The target was thioredoxin from Actinomycetaceae.

Target sequence: MATLEITTENLQDTIEKNDIVFLDFWADWCPPCRAFGPVFEAASREHPEMVFGKVDTESQPALAAAFKITSIPTLVAFRGGKQVFAQPGALNAQGLGRVIAEVAQ

Starting nanobody, numbered sequentially along the chain: QVQLQESGGGLVQPGGSLRLSCAASGSVSSKDLRGWYRQAPGKQREPVAISITPSLLNYAEPVKGRFTISRDNAQNKVYLQMNSLKPEDTAVYYCWLDDSKRGGESWGQGTQVTVSS

Predicted structure:
Amino acid sequence: MATLEITTENLQDTIEKNDIVFLDFWADWCPPCRAFGPVFEAASREHPEMVFGKVDTESQPALAAAFKITSIPTLVAFRGGKQVFAQPGALNAQGLGRVIAEVAQ
Amino acid sequence: QVQLQESGGGLVQPGGSLRLSCAASGSVSSKDLRGWYRQAPGKQREPVAISITPSLLNYAEPVKGRFTISRDNAQNKVYLQMNSLKPEDTAVYYCWLDDSKRGGESWGQGTQVTVSS
């Protein structure tokens, strides 16, 4: 499935109703975010059983603050409704693939 | 429009406990972010504990293990249980709510917590 836009309106349902959820905190002005976006989207199509959500930190500044996001892009992962991963920095496809495999174990 | 009213602040000895309560009224949604900030004299207001969802909670490092945020969505209340209080916890504590659907932050007037022997 394609990526999902995350806001305060759908965050809770997304992380509670899905086994594995990844969040990409990003902004349009952020060059590493623009490099990571296609990698994240490709992964979403390779893993239709998982949810890949994008949090636009410009439109969702309260979510970014609440998650303590201090640099973008930042990847956060949830398993069974609990946060299990958070890492700043853009990943290439191989790096993201390793994170996905680790969260899925 | 959301109005927030804190209660439960006061003077307490080091090692003591306090429980802050915040009542929210107006157009409140269970999906609104909410929590507690504090401001010590001469410092910037800083987050203490945020309830992102009822089960997804973030704490500032200095308070982890000592403070617990909780909420009662049916009564639109937010609580902060503060245990093992230290003098550095002395601050005005503010209830906070963010309604990103309606685009606004709401703040209480603050309640003083003073930890002193």

No experiment stood behind the structures or binding outcomes described here; all were computed predictions.

Trial 1 changed the binder's proline 54 to tyrosine, giving what was predicted to be a far worse binder. In CDR2, Pro54 had rested against the target's Gln12, whereas the variant could not be placed reliably on the target. The loop may have needed proline's rigidity or lacked room for an aromatic ring. The starting design remained the parent sequence, the best so far and the basis for the next edit.

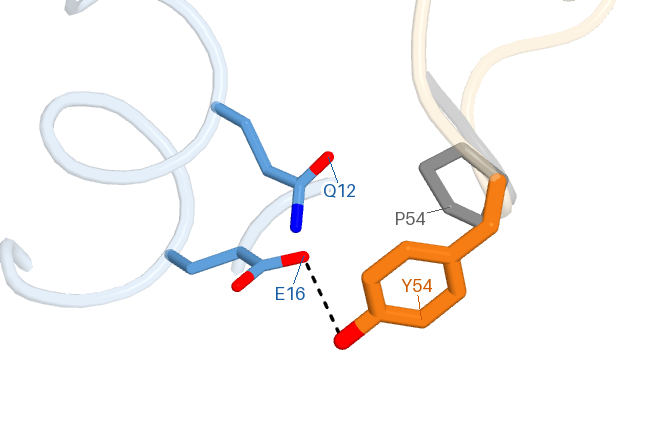
Proline 54 to tyrosine, with the old side chain in gray, the new one in orange and target residues Gln12 and Glu16 in blue. Each close-up shows one of several predicted models, with close polar atoms joined by dashes; the description keeps to bonds found in a majority of the models.

In comparison to the parent sequence, the trial 2 binder, carrying leucine 33 to glutamine and serine 100 to lysine, showed a large loss of predicted affinity. Leu33 in CDR1 had nestled against the target's Thr8, Ala62 and Leu63, while Ser100 in CDR3 had hydrogen-bonded to that same threonine. No dependable complex emerged. A polar amide on a largely nonpolar patch or a long, charged lysine could each have been responsible, and neither was kept.

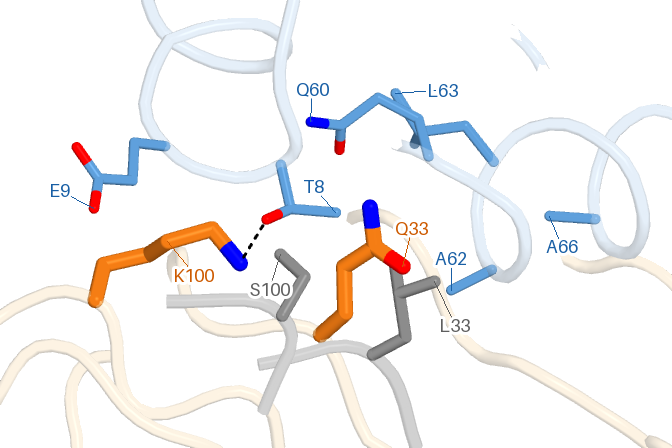
Leucine 33 to glutamine and serine 100 to lysine, with target residues including Thr8, Ala62 and Leu63.

The thing to know about trial 3, arginine 34 to valine with isoleucine 50 to tyrosine, was that it strengthened the modelled interaction. Ile50 in CDR2 had only grazed the target's Ala66, but Tyr50 lay against both Ala65 and Ala66, whose small methyl groups plausibly left room for a flat ring. Binder position 34, in CDR1, made no lasting contact either way.

Elsewhere, the binder's Trp96 reached target Ala62, its Lys101 formed a salt bridge with target Glu9, and its Leu33 traded target Thr8 for Ala66. Binder Lys31 lost its hydrogen bond to the backbone of target Glu9, and binder Pro54 eased away from target Gln12. Both edits entered the parent sequence.

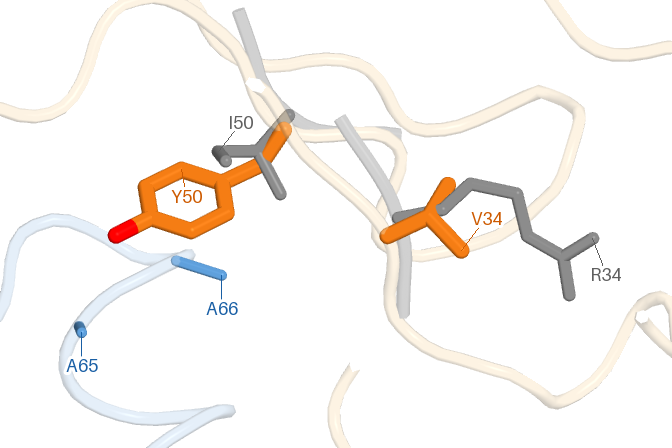
Isoleucine 50 to tyrosine and arginine 34 to valine, with target residues Ala65 and Ala66.

Trial 4 changed lysine 31 to asparagine and leucine 33 to asparagine, and the prediction was a far worse binder. In CDR1, Lys31 had leaned on the target's Glu9, and Leu33 had covered its Ala62, Leu63 and Ala66. The variant had no trustworthy binding position and was dropped. Lost hydrophobic contact at position 33 was again a reasonable suspect, though the edits were not separated.

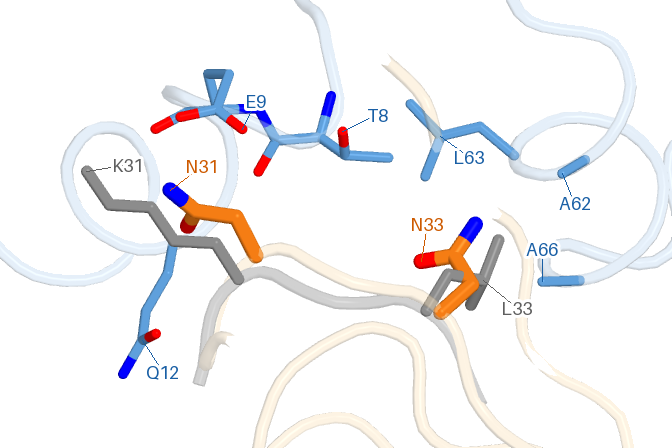
Leucine 33 to asparagine and lysine 31 to asparagine, overlaid on the parent's pose, with target residues including Glu9, Ala62, Leu63 and Ala66.

Compared with the parent sequence, the trial 5 binder, carrying isoleucine 52 to threonine and asparagine 58 to glutamate, showed a steep fall in computed affinity. In CDR2, Ile52 had sat against the target's Ala66 and Phe67, while Asn58 had hydrogen-bonded to the target's Lys68 and Ala66 backbone. The new contacts were uncertain. Threonine offered less nonpolar surface, and glutamate could not donate a hydrogen bond to a backbone carbonyl, so either edit might have hurt. Both were discarded.

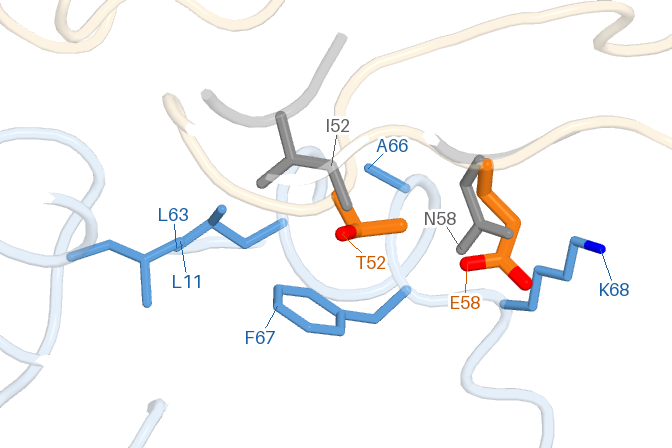
Isoleucine 52 to threonine and asparagine 58 to glutamate, overlaid on the parent's pose, with target residues including Ala66, Phe67 and Lys68.

The main point about trial 6, serine 30 to glutamine with threonine 53 to leucine, was that it greatly weakened the predicted interaction. Both original residues had met the target's Gln12, Ser30 faintly from CDR1 and Thr53 more closely from CDR2. Two longer side chains may have crowded this spot, but no reliable structure was obtained to show it. The parent sequence stood.

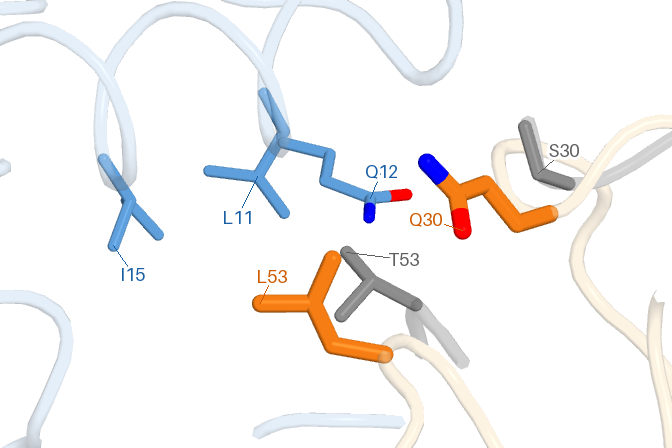
Threonine 53 to leucine and serine 30 to glutamine, with target residues Leu11, Gln12 and Ile15.

Trial 7 changed tyrosine 59 to asparagine, yielding what was expected to be a worse binder. This CDR2 position hydrogen-bonded to the target's Lys68 through its backbone, so the bond survived the swap. The binder's framework Lys64 also ceased to lie near that like-charged lysine, which should if anything have helped. The contacts did not explain the loss, and Tyr59 stayed.

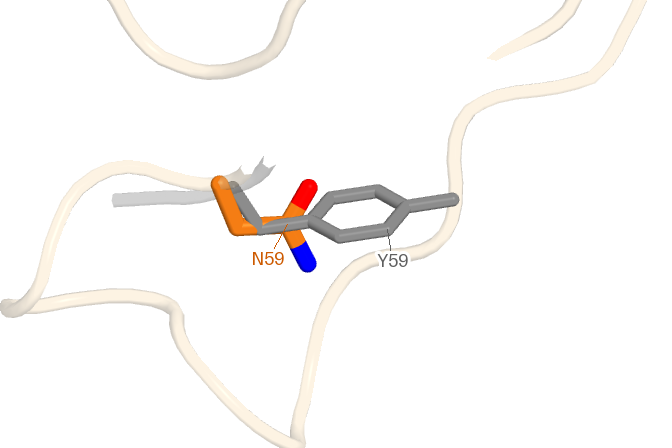
Tyrosine 59 to asparagine, with no target residue close enough to be drawn.

Relative to the parent sequence, the trial 8 binder, carrying serine 100 to alanine, showed a large gain in predicted affinity. By this stage Ser100 had no stable partner on the target, whereas Ala100 settled against Thr8. Binder Leu33 also returned to target Thr8 at the expense of Ala66, and binder Lys101 lost its contact and salt bridge with target Glu9. Shedding a hydroxyl may have allowed a snugger nonpolar fit that outweighed the ion pair. The edit was carried forward.

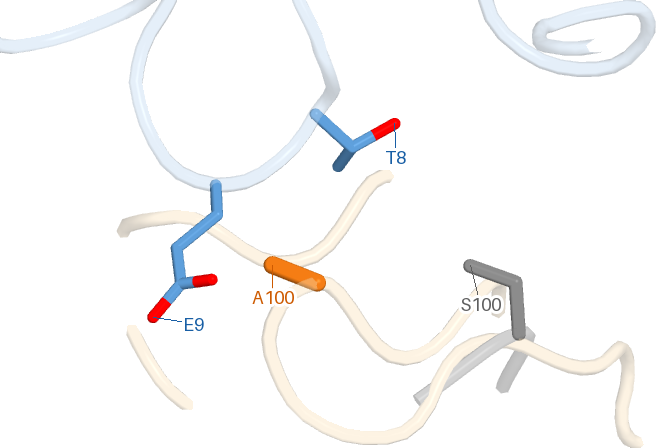
Serine 100 to alanine, with the old binder overlaid on the new pose beside target residues Thr8 and Glu9.

The thing to know about trial 9, serine 55 to threonine, was that it left the predicted interaction about the same. Ser55 in CDR2 had made no consistent contact, and Thr55 merely brushed the target's Glu16. An extra methyl group at the rim of the interface probably buried too little surface to matter, and it was not adopted.

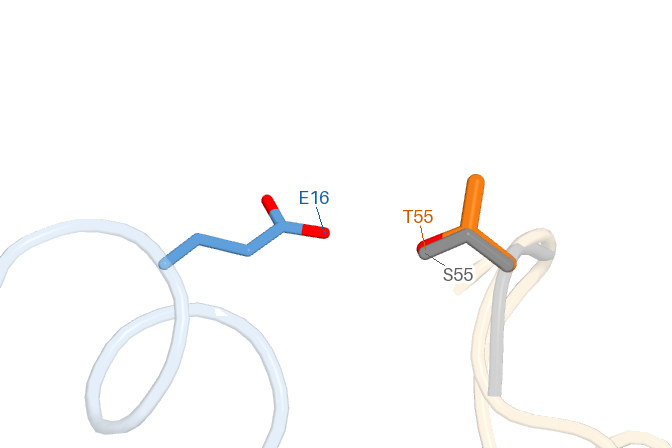
Serine 55 to threonine, with target residue Glu16.

Trial 10 changed tyrosine 59 to tryptophan, producing a far worse binder by prediction. As with asparagine, the backbone hydrogen bond to target Lys68 persisted, and binder Lys64 no longer sat near that residue. The contacts again offered no explanation. Since smaller and larger replacements had both fared poorly, tyrosine may have fitted the nanobody's own structure particularly well, and it was retained.

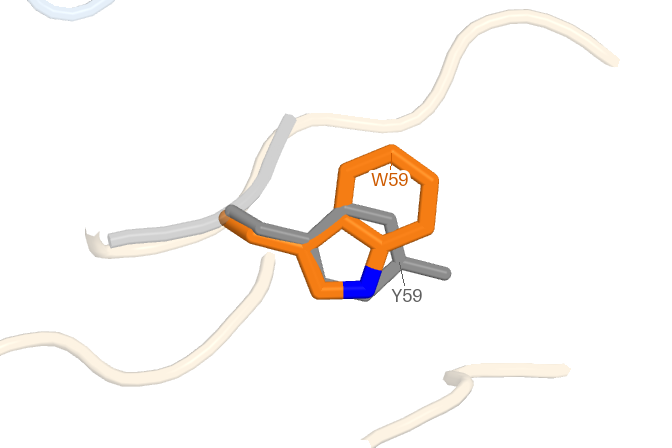
Tyrosine 59 to tryptophan, with no target residue near enough to appear.

In comparison to the parent sequence, the trial 11 binder, carrying aspartate 98 to histidine and glycine 104 to alanine, showed a gain in computed affinity. Asp98 had touched only the target's Ala62, while His98 spanned Ala62 and Thr8. A ring plausibly suited this uncharged patch better than a carboxylate did. Position 104, also in CDR3, had no regular target contact before or after, although alanine might have steadied the loop. The edits joined the parent sequence together, their separate contributions unknown.

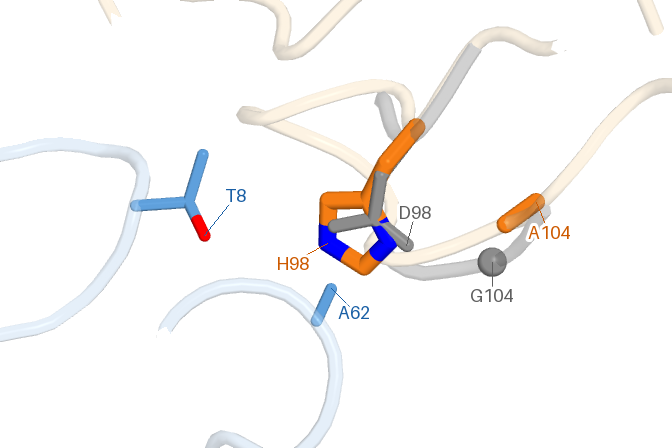
Aspartate 98 to histidine and glycine 104 to alanine, with target residues Thr8 and Ala62.

The main point about trial 12, serine 55 to asparagine with leucine 56 to serine, was that it sharply weakened the modelled interaction. Leu56 in CDR2 had pressed against the target's Phe67 and Phe78, but Ser56 only skimmed Phe78. Binder position 55 exchanged a faint touch on target Glu16 for equally faint ones on Gly81 and Lys82, and binder Ser30 lost a hydrogen bond to target Gln12. Uncovering the aromatic patch seemed the likeliest cost, though it was not tested alone. Neither edit was kept.

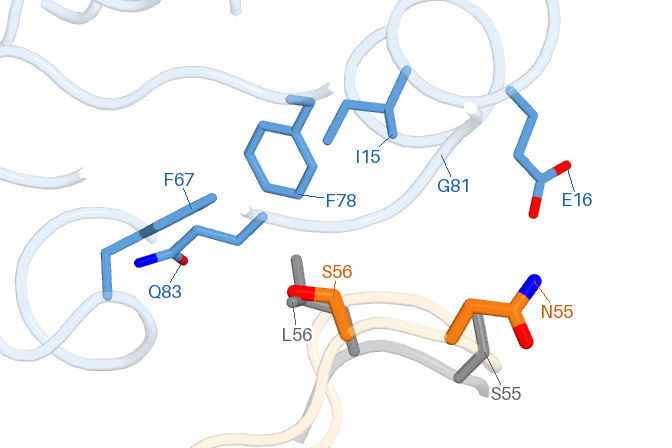
Leucine 56 to serine and serine 55 to asparagine, with target residues including Glu16, Phe67, Phe78 and Gly81.

Trial 13 changed isoleucine 52 to leucine and asparagine 58 to isoleucine, and the computed result was a far worse binder. Ile52 had fitted against the target's Ala66 and Phe67, and Asn58 had bonded to the Ala66 backbone while lying along target Lys68. The variant found no convincing placement and was set aside. Leucine preserved hydrophobicity but altered shape, and isoleucine removed the hydrogen-bonding amide, suggesting that nonpolar character alone was insufficient here.

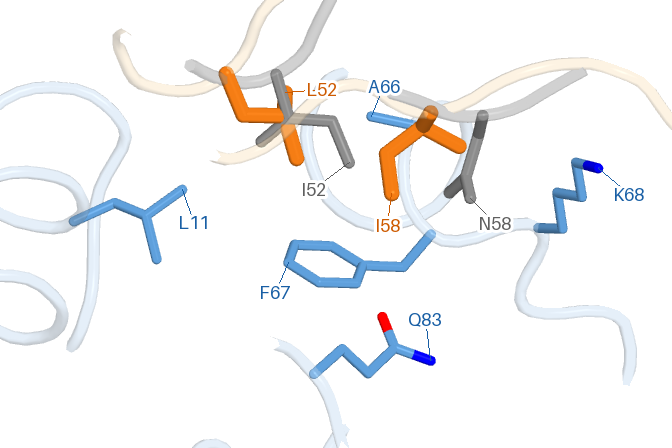
Isoleucine 52 to leucine and asparagine 58 to isoleucine, with target residues including Ala66, Phe67 and Lys68.

Against the parent sequence, the trial 14 binder, carrying tyrosine 50 to isoleucine, showed a loss of predicted affinity. Ile50 still met the target's Ala66 but no longer reached Ala65, and binder Trp96 lost contact with target Ala62. A new hydrogen bond from the backbone of binder Ala100 to target Thr8 did not make up the difference. This reversal isolated one edit from trial 3 and supported keeping Tyr50 on its own merits.

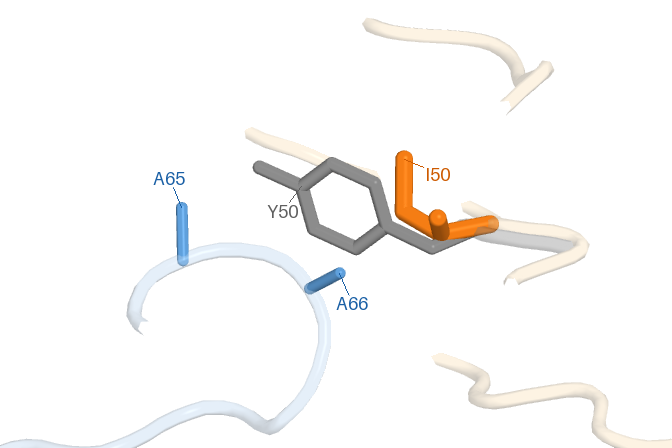
Tyrosine 50 to isoleucine, with target residues Ala65 and Ala66.

The thing to know about trial 15, leucine 33 to histidine, was that it severely weakened the predicted interaction. Leu33 had bridged the target's Thr8, Ala62 and Leu63, and with histidine the binding arrangement became uncertain. This time no second edit clouded the reading. A rigid, more polar ring apparently could not stand in for the aliphatic side chain, so leucine remained.

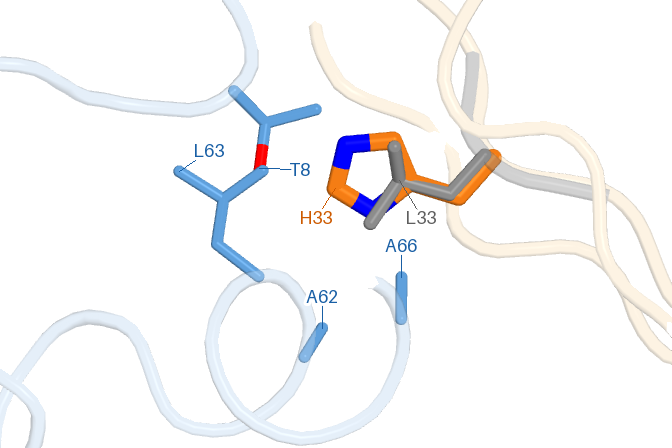
Leucine 33 to histidine, overlaid on the parent's pose, with target residues Thr8, Ala62, Leu63 and Ala66.

Trial 16 changed leucine 33 to lysine and alanine 100 to serine, giving a binder expected to be far worse. Both original side chains had contacted the target's Thr8, with leucine also covering its Ala62 and Leu63. No credible complex was obtained, and the pair was rejected. Adding a charge at the nonpolar patch and undoing the edit from trial 8 may both have contributed.

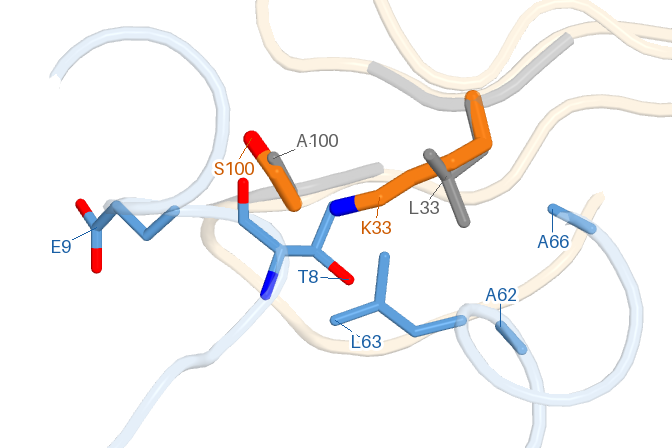
Leucine 33 to lysine and alanine 100 to serine, overlaid on the parent's pose, with target residues including Thr8, Ala62 and Leu63.

Compared with the parent sequence, the trial 17 binder, carrying lysine 31 to arginine, showed essentially no change in modelled affinity. Lys31 had by then formed a salt bridge with the target's Asp13. Arg31 preserved it, and also lay against target Glu9 and hydrogen-bonded to its backbone. Those additions may have done little more than replace interactions with water, and lysine was kept.

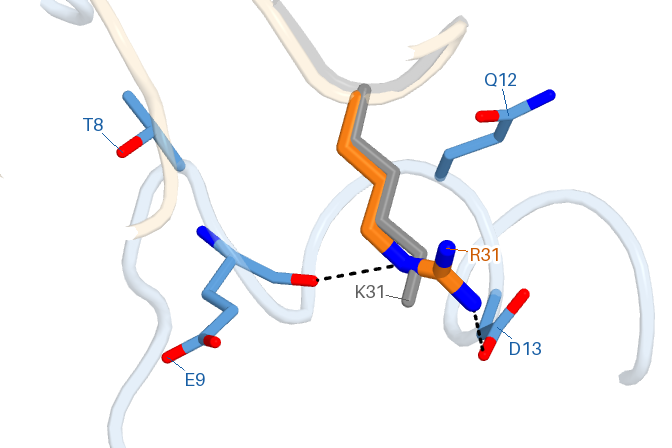
Lysine 31 to arginine, with target residues Thr8, Glu9, Gln12 and Asp13.

The main point about trial 18, serine 55 to glycine with asparagine 58 to histidine, was that it greatly weakened the computed interaction. Ser55 had scarcely reached the target's Glu16, whereas Asn58 had engaged its Ala66 backbone and Lys68. The variant could not be positioned with any certainty and was dropped. Histidine may have missed the amide's hydrogen-bond geometry, or glycine may have loosened the loop.

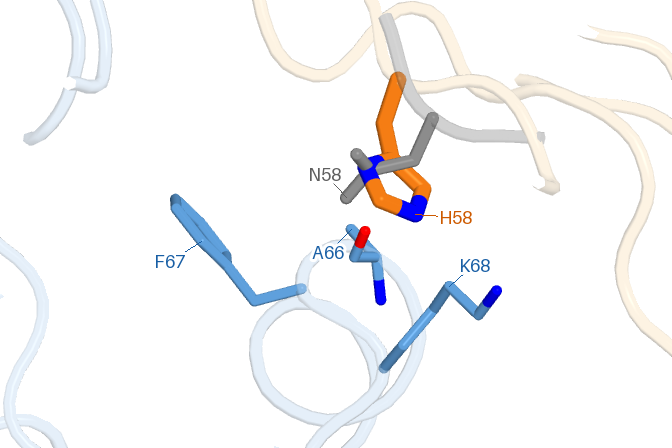
Asparagine 58 to histidine, with target residues Ala66, Phe67 and Lys68.

Trial 19 changed proline 54 to valine and serine 55 to glycine, and the prediction was a worse binder. The light contacts of Pro54 with target Gln12 and of Ser55 with target Glu16 disappeared, as did the hydrogen bond from binder Ser30 to Gln12. Removing proline while adding glycine may have made CDR2 too flexible. The parent sequence was unchanged.

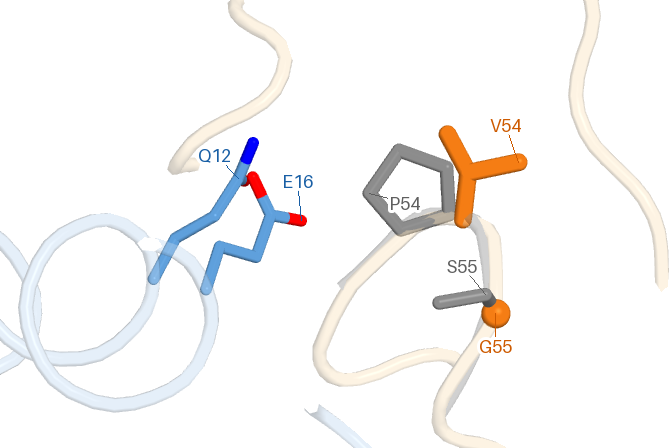
Proline 54 to valine and serine 55 to glycine, with target residues Gln12 and Glu16.

The best design overall came from trial 11 and combined arginine 34 to valine, isoleucine 50 to tyrosine, aspartate 98 to histidine, serine 100 to alanine and glycine 104 to alanine. It was predicted to bind far better than the starting nanobody, and its interface was modelled with confidence.

Final sequence: QVQLQESGGGLVQPGGSLRLSCAASGSVSSKDLVGWYRQAPGKQREPVAYSITPSLLNYAEPVKGRFTISRDNAQNKVYLQMNSLKPEDTAVYYCWLHDAKRGAESWGQGTQVTVSS

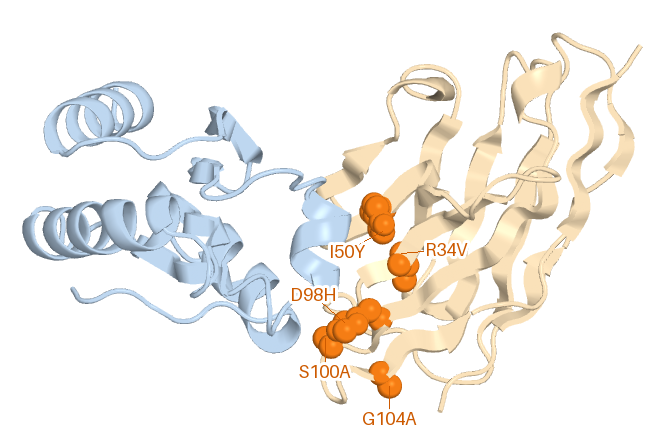
The whole final complex, with the target in pale blue, the binder in pale orange and the side chains that differ from the start as orange spheres.

Against this target, the predictions favored close, mostly nonpolar coverage of two neighbouring patches. Around the target's Thr8, Ala62 and Leu63, that meant the binder's aliphatic Leu33 and small Ala100, accompanied by the rings of Trp96 and His98. Across the target's Ala65, Ala66, Phe67 and Phe78, it meant the binder's aromatic Tyr50 and hydrophobic Ile52 and Leu56. The preferred binder also kept the amide of Asn58 against the target's backbone, tyrosine at 59 and proline at 54, although positions 52, 56 and 58 were only edited in pairs. At the rim, either lysine or arginine at binder position 31 served target Asp13, while the binder's small Ser30 and Thr53 met target Gln12 and its framework Glu61 paired with target Lys68.

The predictions argued against polar or charged replacements for the binder's interface leucines, against replacing its Asn58 or Tyr59, and against disturbing the loop at Pro54. Extra contacts at the rim brought no clear predicted benefit, whereas each improvement came with fuller contact on the target's small helical residues.